# Editing an antibody against a Heimdallarchaeota thioredoxin-like protein

The target is a thioredoxin-like fold domain-containing protein from a Heimdallarchaeota archaeon.

Target sequence (residues named without a prefix): MKKPKVEVFSPVGVCGCSFATWIDNVWDILMKYKDYLEIESLTSDSSRAHKLGVGGQTVVINGESIPVFLLEQTLLKLLGKTLPIGDVL

Starting antibody Fv (heavy chain H: and light chain L:, each numbered sequentially): VH: EVQLVESGGGLVQPGGSLRLSCEASEITISNYEMNWVRQAPGKGLEWVSIIWAGGITNYADSVKGRFTISRDNSKNTMYLQMNSLRAEDTAVYYCARLEQYSYIEFWGQGTLVTVSS VL: QSVLTQPPSVSAAPGQKVTISCSGSSSIIGKRIVSWYQQLPGTAPKLLIYDNSKRPSGIPDRFSGSKSGTSATLGITGLQTGDEADYYCGTIVYSQSRTVFGGGTKLTVL

A model of the two together, with the target as the first chain:
Amino acid sequence: MKKPKVEVFSPVGVCGCSFATWIDNVWDILMKYKDYLEIESLTSDSSRAHKLGVGGQTVVINGESIPVFLLEQTLLKLLGKTLPIGDVL
Amino acid sequence: EVQLVESGGGLVQPGGSLRLSCEASEITISNYEMNWVRQAPGKGLEWVSIIWAGGITNYADSVKGRFTISRDNSKNTMYLQMNSLRAEDTAVYYCARLEQYSYIEFWGQGTLVTVSS
Amino acid sequence: QSVLTQPPSVSAAPGQKVTISCSGSSSIIGKRIVSWYQQLPGTAPKLLIYDNSKRPSGIPDRFSGSKSGTSATLGITGLQTGDEADYYCGTIVYSQSRTVFGGGTKLTVL
């Protein structure tokens, strides 16, 4: 089964303190499922960000931006039968 | 087998400069989150700096503005340029690869930097 | 910013069991993955436990890790004199792109 690819886009050259809570929430969710995901950290000035038309503070799964409050729900739907019966990390 | 080998440590006077190198084998360092971690004599581990695969860098507050992490992909080598060195920078400096954004499995052997007049 | 707190030292006799704690806030320990490192005298640190409780290949099952609430715990059973080392917990602060280490615990086997 192919692992979903999750791309996390951070802004370039700005203080992270303005979005520190967002960053920590995203990574705390992703780390629960890290064995089942292909995770890439990118910047807002990357060629990938330009291709997708996204800026910093963005999580992209399957080409679509996912707001943090839907992130875990979206991952659970994508991972369904792949996850073990027990809890994740 | 992945190996990380540090070099460039030595004795330097306060205010001086050194450049540390970390040469990697069996991996392409630009694909990984690479770190410098230091340990002063008789003290604990202290994270110093990171360069992400995508090029984002960060530094411990104690070295910010004085140290610069970089890499040369043609030589598969990471660097730590250390300027304006102080006695408190005396430590063994380790090259370290972060795995899965969560832990460090591969450590180099370390290179000693001594800052003393 | 949260600090990881470890006892400075622990000791026990060969064959006994010891635990080493790593305490932090709920925002650092409760939500983060914890790793443990062993540093034998004169050597580089070595990964001992990752993902809270997993052992890399070559680490015997006498070493165990767990996490509950705001505390992570390294357990060592069947202590051997070769287990004398410094032990560090670690985690990642993603908003700062950095690894945070505990202060370290010196294990003495008497």

All structures and outcomes here are computed predictions of the interface, not measurements.

## Step 1: L:Ile33 to Gly

Q: Is L:Ile33 to Gly predicted to undermine what the parent, the best design so far, does well?

A: Yes, severely. In CDR-L1, L:Ile33 rests against the target's helical residues Met31 and Lys34. Glycine removes that hydrophobic side chain and loosens the backbone, which may explain why no reliable complex emerges.

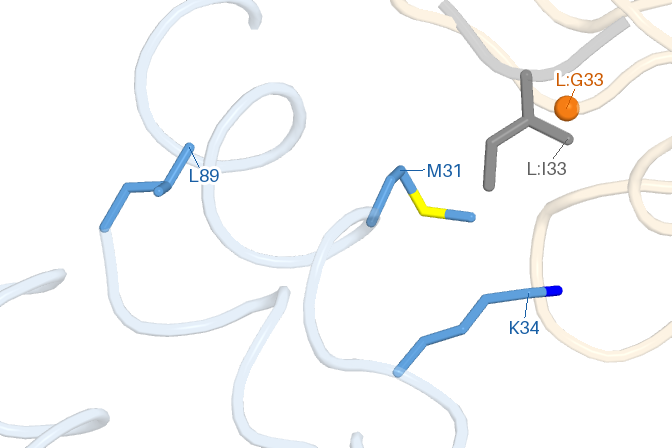
L:Ile33 to Gly near Met31, Lys34 and Leu89, with the old side chain gray, the new residue orange and the target blue. Only one of the repeated predictions is pictured each time, with dashes for its possible hydrogen bonds; the text counts only contacts that most of the models share.

## Step 2: L:Asp51 to Val

Q: Could L:Asp51 to Val give a tighter modelled hold on the target?

A: No, a much looser one. This CDR-L2 aspartate forms a salt bridge with Lys34 and touches Leu89. The variant has no dependable pose, suggesting that the bridge is worth more than relief from the like charge of nearby Asp35.

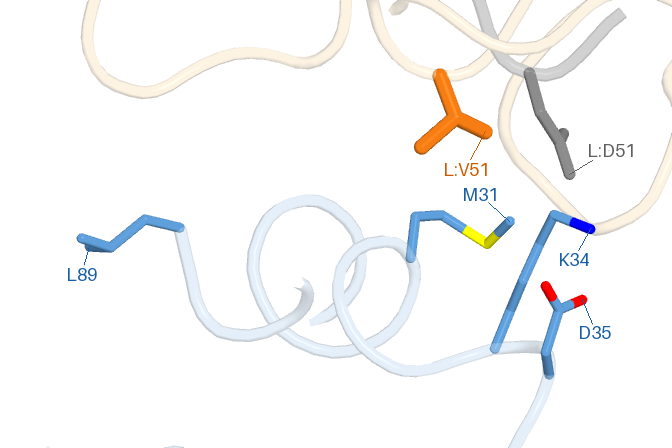
L:Asp51 to Val beside Met31, Lys34, Asp35 and Leu89.

## Step 3: H:Gln100 to Asn, L:Ser95 to Thr

Q: Do H:Gln100 to Asn and L:Ser95 to Thr reduce predicted binding?

A: Yes, sharply, leaving the pose uncertain. H:Gln100 in CDR-H3 hydrogen-bonds to Lys34, while L:Ser95 in CDR-L3 fits against Ala20 and Ile23 and hydrogen-bonds to Asp24. Asparagine may fall short, or threonine's methyl may crowd the helix.

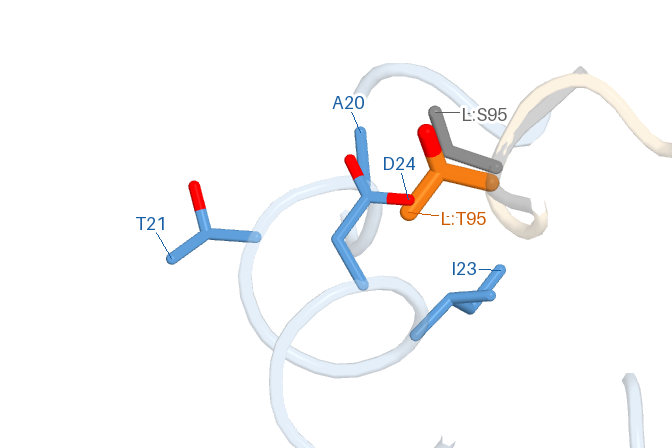
L:Ser95 to Thr, laid onto the parent's pose near Ala20, Ile23 and Asp24.

## Step 4: H:Ser102 to Asp, L:Tyr94 to Ala

Q: H:Ser102 to Asp with L:Tyr94 to Ala: good idea or bad idea for predicted binding?

A: Bad idea; it drops steeply, and no convincing pose remains. H:Ser102 hydrogen-bonds to Lys34 in the parent, and L:Tyr94 covers Trp27 and Met31. Alanine cannot fill the ring's space, and aspartate adds charge where L:Asp51 already pairs with Lys34. Either could be responsible.

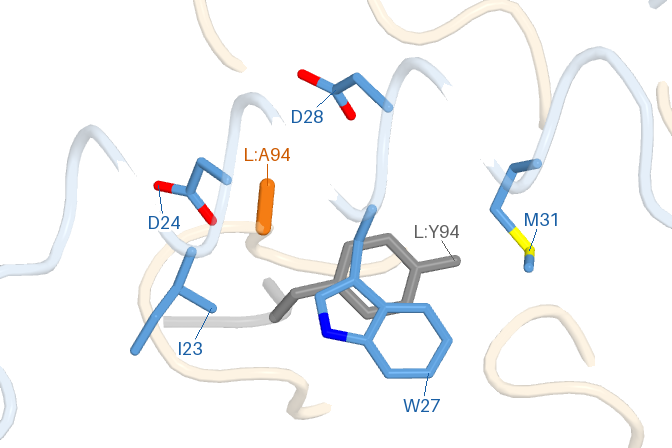
L:Tyr94 to Ala, laid onto the parent's pose near Trp27 and Met31.

## Step 5: H:Ser102 to Phe, L:Arg32 to Val

Q: With H:Ser102 to Phe and L:Arg32 to Val, would the modelled complex be more or less stable?

A: Far less stable, with no trustworthy pose. L:Arg32 in CDR-L1 forms salt bridges with Asp24 and Asp28, which valine cannot do. Phenylalanine also replaces a small partner of Lys34 with a bulky ring, so the causes cannot be separated.

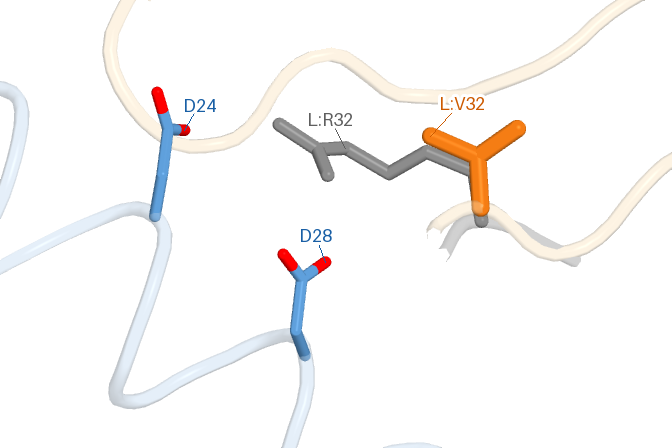
L:Arg32 to Val, laid onto the parent's pose by Asp24 and Asp28.

## Step 6: L:Arg32 to Lys

Q: Is predicted binding stronger or weaker with L:Arg32 to Lys?

A: Stronger, and this variant becomes the parent. Lysine keeps both salt bridges, to Asp24 and Asp28. Packing against Asp28 by L:32 and L:Lys31 fades, as does H:Trp52's contact with Trp27. A positive charge seems to suit these aspartates, but the contacts do not explain lysine's advantage.

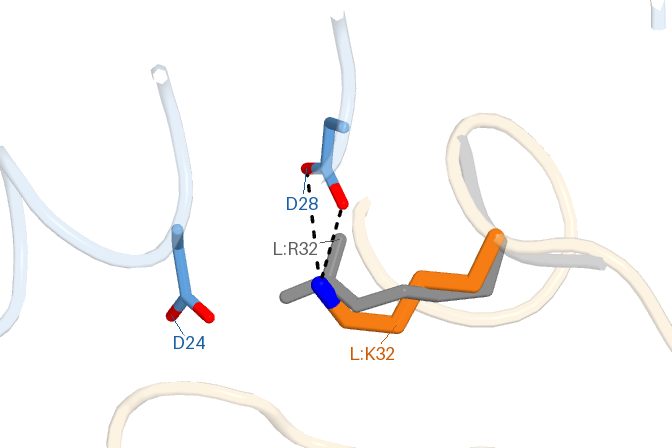
L:Arg32 to Lys with Asp24 and Asp28.

## Step 7: H:Tyr103 to Lys

Q: Is H:Tyr103 to Lys expected to undermine the parent's strengths?

A: Yes, heavily. This CDR-H3 tyrosine only grazes Lys34, yet the variant cannot be placed reliably. The ring may support the loop, or the new positive charge may repel Lys34.

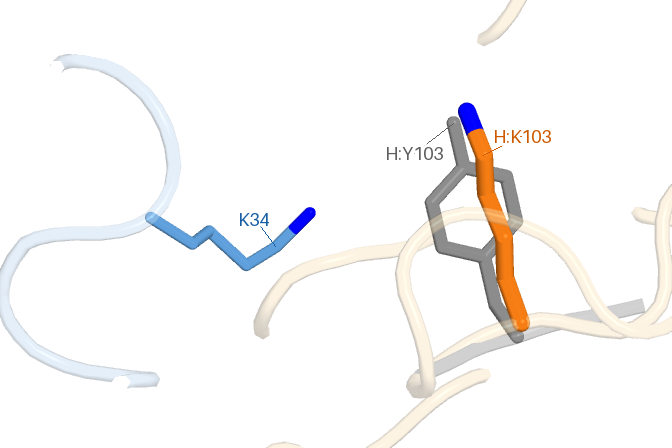
H:Tyr103 to Lys near Lys34.

## Step 8: H:Ser102 to Gln

Q: Could H:Ser102 to Gln tighten the predicted hold?

A: No, it loosens greatly, and the pose becomes uncertain. Glutamine can form hydrogen bonds, but it is probably too long to reproduce serine's bond to Lys34. Made alone, this edit shows that H:102 is sensitive in its own right.

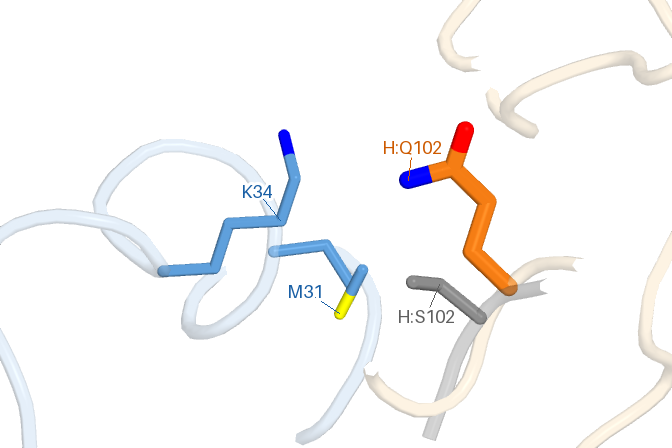
H:Ser102 to Gln near Met31 and Lys34.

## Step 9: H:Tyr101 to Ile

Q: Does H:Tyr101 to Ile reduce computed binding?

A: Yes, it reduces it. This CDR-H3 tyrosine spans helical Trp27 and the strand residues Ile39, Glu40 and Ser41, and hydrogen-bonds to the Ser41 backbone. Isoleucine keeps only the Trp27 contact, apparently lacking the reach and hydroxyl needed to engage the strand.

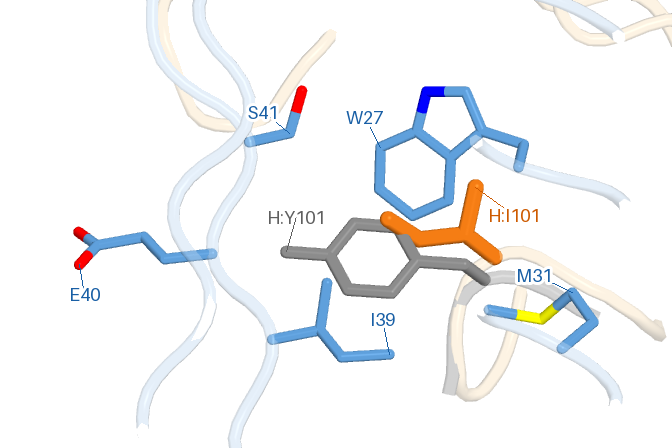
H:Tyr101 to Ile among Trp27, Ile39, Glu40 and Ser41.

## Step 10: H:Gln100 to Asn, L:Lys32 to Arg

Q: Are H:Gln100 to Asn and L:Lys32 to Arg a good or bad idea for modelled affinity?

A: A bad idea; it falls a long way. Arginine still pairs with Asp24 and Asp28 but undoes the gain of step 6. The shorter asparagine loses the hydrogen bond to Lys34 and merely brushes it and Met31. Both edits may contribute.

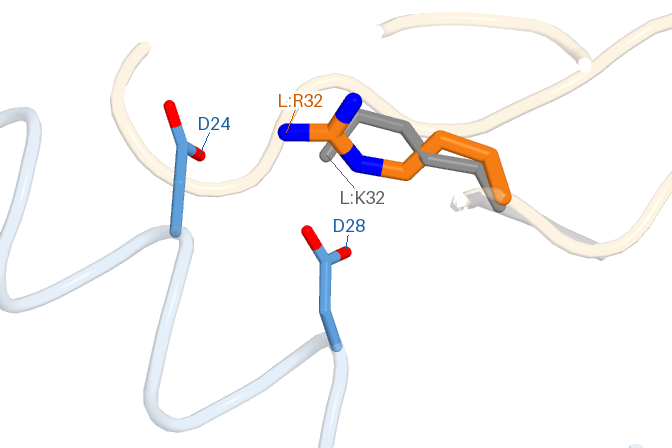
L:Lys32 to Arg beside Asp24 and Asp28.

## Step 11: L:Lys31 to Ala

Q: Would L:Lys31 to Ala make the predicted complex more or less stable?

A: Less stable. This CDR-L1 lysine has only a faint contact with Asp28, and alanine has no lasting contact. H:Tyr101 also stops packing against Ser41, and L:Ile33 and L:Asp51 leave Leu89. The charge may help position the antibody over the acidic helix face.

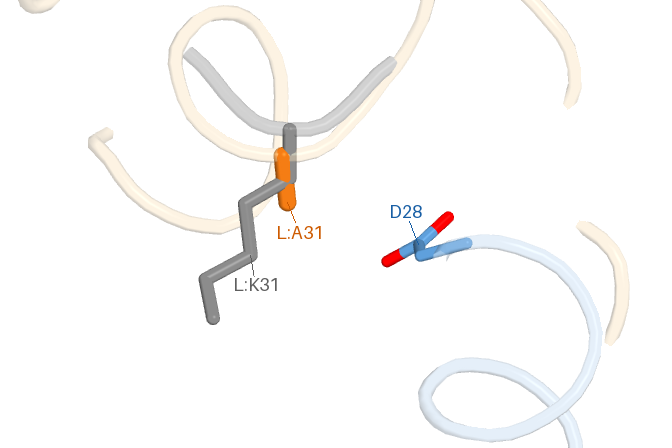
L:Lys31 to Ala near Asp28.

## Step 12: L:Lys32 to Arg, L:Ile33 to Lys

Q: Is expected binding stronger or weaker with L:Lys32 to Arg and L:Ile33 to Lys?

A: Much weaker, with no credible pose. The starting design has a defined pose with arginine at L:32, which implicates L:Lys33. It puts a positive charge where isoleucine meets Met31, Lys34 and Leu89, probably a poor match for two hydrophobic residues and another lysine.

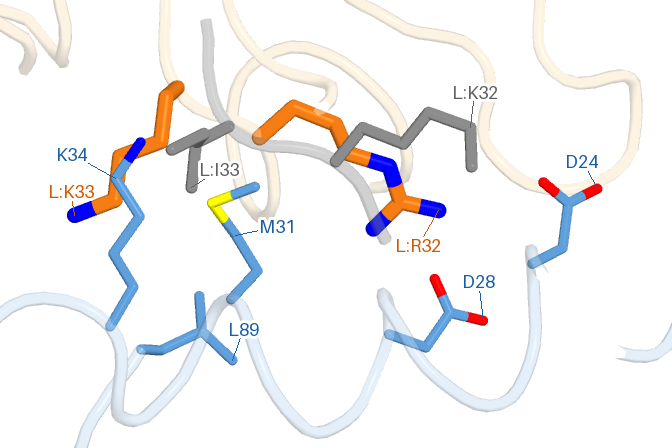
L:Lys32 to Arg and L:Ile33 to Lys near Asp24, Asp28, Met31, Lys34 and Leu89.

## Step 13: L:Ser95 to Lys

Q: Does L:Ser95 to Lys undermine the parent's predicted binding?

A: Yes, drastically, and the placement becomes unreliable. Serine sits against Ala20 and hydrogen-bonds to Asp24 through both backbone and side chain. Lysine could complement Asp24's charge, but there is probably too little room so close to the helix.

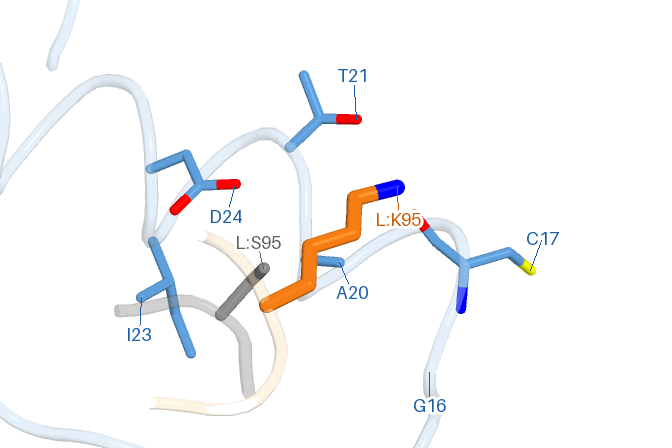
L:Ser95 to Lys, laid onto the parent's pose near Ala20, Ile23 and Asp24.

## Step 14: L:Ile33 to Val, L:Tyr94 to Phe

Q: Could L:Ile33 to Val with L:Tyr94 to Phe give a tighter computed hold?

A: No, a looser one. Valine loses Lys34 and Leu89 and scarcely reaches Met31. Phenylalanine still covers Trp27 and Met31, but the backbone hydrogen bond from L:94 to Asp24 disappears. So do H:Tyr101's bond to Ser41 and one from L:Ser95 to Asp24. These two small trims seem to disturb the wider fit, though their shares are unknown.

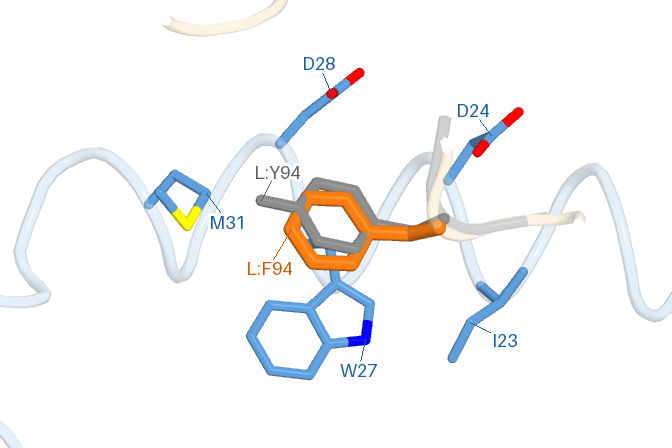
L:Tyr94 to Phe near Asp24, Trp27 and Met31.

## Step 15: H:Ile56 to Ala, L:Tyr94 to Leu

Q: Do H:Ile56 to Ala and L:Tyr94 to Leu reduce modelled binding?

A: Yes, greatly, and the antibody shifts. H:56 in CDR-H2 gives up Thr43 for glancing contacts with Val14, Cys15 and Gly16. Leucine keeps Trp27 and the Asp24 backbone bond but trades Met31 for packing on Ile23 and Asp24. H:Trp52 moves from Ser41 to Phe19 and Ile23, H:Gly54 bonds to Gly13, and H:Tyr101 loses Ile39 and its Ser41 bond. The new contacts apparently cannot replace the grip on the strand.

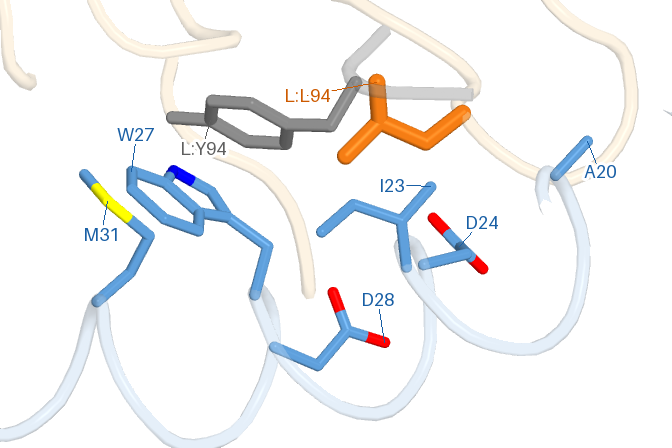
L:Tyr94 to Leu near Ile23, Asp24, Trp27 and Met31.

## Step 16: H:Thr57 to Ile, H:Glu105 to Lys

Q: H:Thr57 to Ile plus H:Glu105 to Lys: good idea or bad idea for predicted affinity?

A: Good idea; it rises, and both edits pass into the parent. Neither position, in CDR-H2 and CDR-H3 respectively, has a persistent target contact before or after. H:Gln100, however, gains a hydrogen bond to Asp35. Altered loop shape or added positive charge may help indirectly, but neither edit can be credited alone.

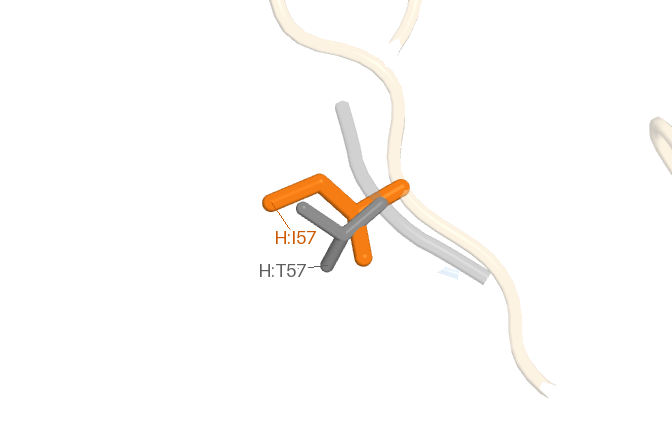
H:Thr57 to Ile, with no target residue close enough to draw.

## Step 17: L:Ile33 to Leu, L:Ser97 to Pro

Q: With L:Ile33 to Leu and L:Ser97 to Pro, is the computed complex more or less stable?

A: More stable, so both are carried forward. Leucine keeps Met31 and Lys34, while L:97 stays off the target. L:33 and L:Asp51 lose Leu89, H:Tyr101 trades Met31 for Glu40, and L:Tyr94 loses its backbone bond to Asp24. These contacts do not explain the gain. Leucine may fit better, or proline may stiffen CDR-L3.

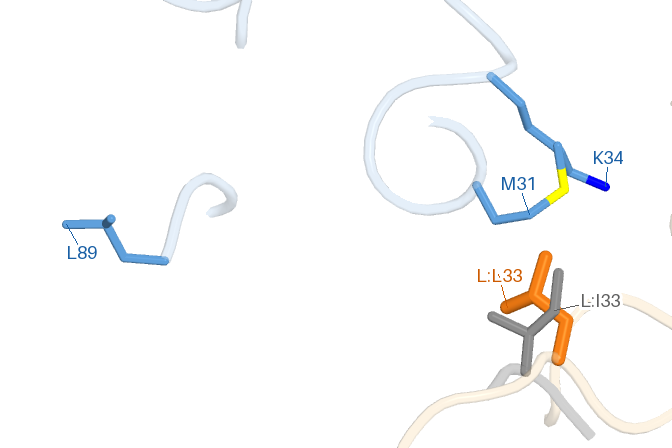
L:Ile33 to Leu beside Met31, Lys34 and Leu89.

## Step 18: H:Ile56 to Thr, H:Gln100 to Asn

Q: Is predicted binding stronger or weaker with H:Ile56 to Thr and H:Gln100 to Asn?

A: Weaker. Threonine only skims Thr43, where isoleucine packs. Asparagine stays against Lys34, but a backbone hydrogen bond replaces glutamine's bonds to Lys34 and Asp35. H:Tyr101 swaps Glu40 for Met31, and L:Ser95 regains Ile23 and a bond to Asp24, evidently without compensating. Lost reach at either edited position could be the cause.

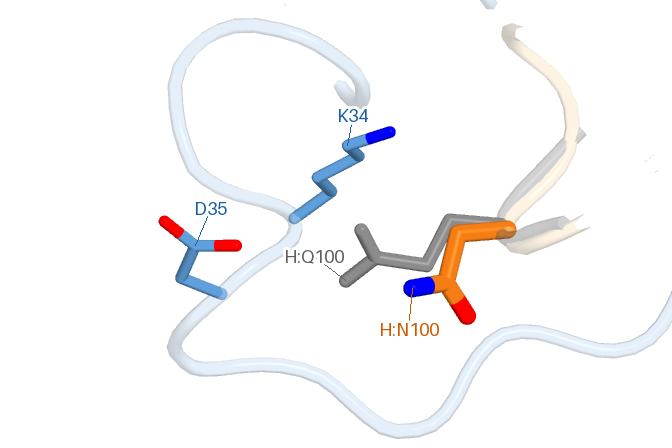
H:Gln100 to Asn near Lys34 and Asp35.

## The resulting design

The best design comes from step 17 and carries H:Thr57 to Ile, H:Glu105 to Lys, L:Arg32 to Lys, L:Ile33 to Leu and L:Ser97 to Pro. It is predicted to bind far better than the start, with a confidently modelled interface.

Its sequence: VH: EVQLVESGGGLVQPGGSLRLSCEASEITISNYEMNWVRQAPGKGLEWVSIIWAGGIINYADSVKGRFTISRDNSKNTMYLQMNSLRAEDTAVYYCARLEQYSYIKFWGQGTLVTVSS VL: QSVLTQPPSVSAAPGQKVTISCSGSSSIIGKKLVSWYQQLPGTAPKLLIYDNSKRPSGIPDRFSGSKSGTSATLGITGLQTGDEADYYCGTIVYSQPRTVFGGGTKLTVL

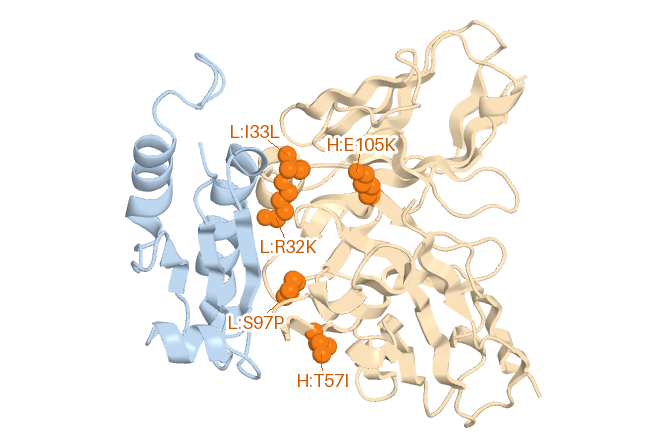
The final complex, with the target pale blue, the antibody pale orange and side chains that differ from the start as orange spheres.

## What this target wants from a binder

Along the helical face, the predictions favor complementary charges around a hydrophobic center. L:Lys32 pairs with Asp24 and Asp28, supported by L:Lys31, and L:Lys54 pairs with Asp35. L:Asp51, H:Gln100 and a small H:Ser102 surround Lys34, with the glutamine also reaching Asp35. Between these sites, L:Tyr94 covers Trp27 and Met31, and a leucine-sized hydrophobic side chain at L:33 meets Met31 and Lys34. L:95 stays small against Ala20.

On the strand, they favor H:Tyr101 reaching from Trp27 to the Ser41 backbone. H:Trp52 rests on Ser41, H:Ile56 rests on Thr43, and H:Gly54 pairs with the Thr43 backbone.

They disfavor removing salt bridges, shortening side chains that pack or reach for hydrogen bonds, enlarging the serines at H:102 and L:95, and placing lysine near Lys34 at L:33 or H:103. The predicted gains come from conservative swaps at the interface and edits just outside it, with the central contacts preserved.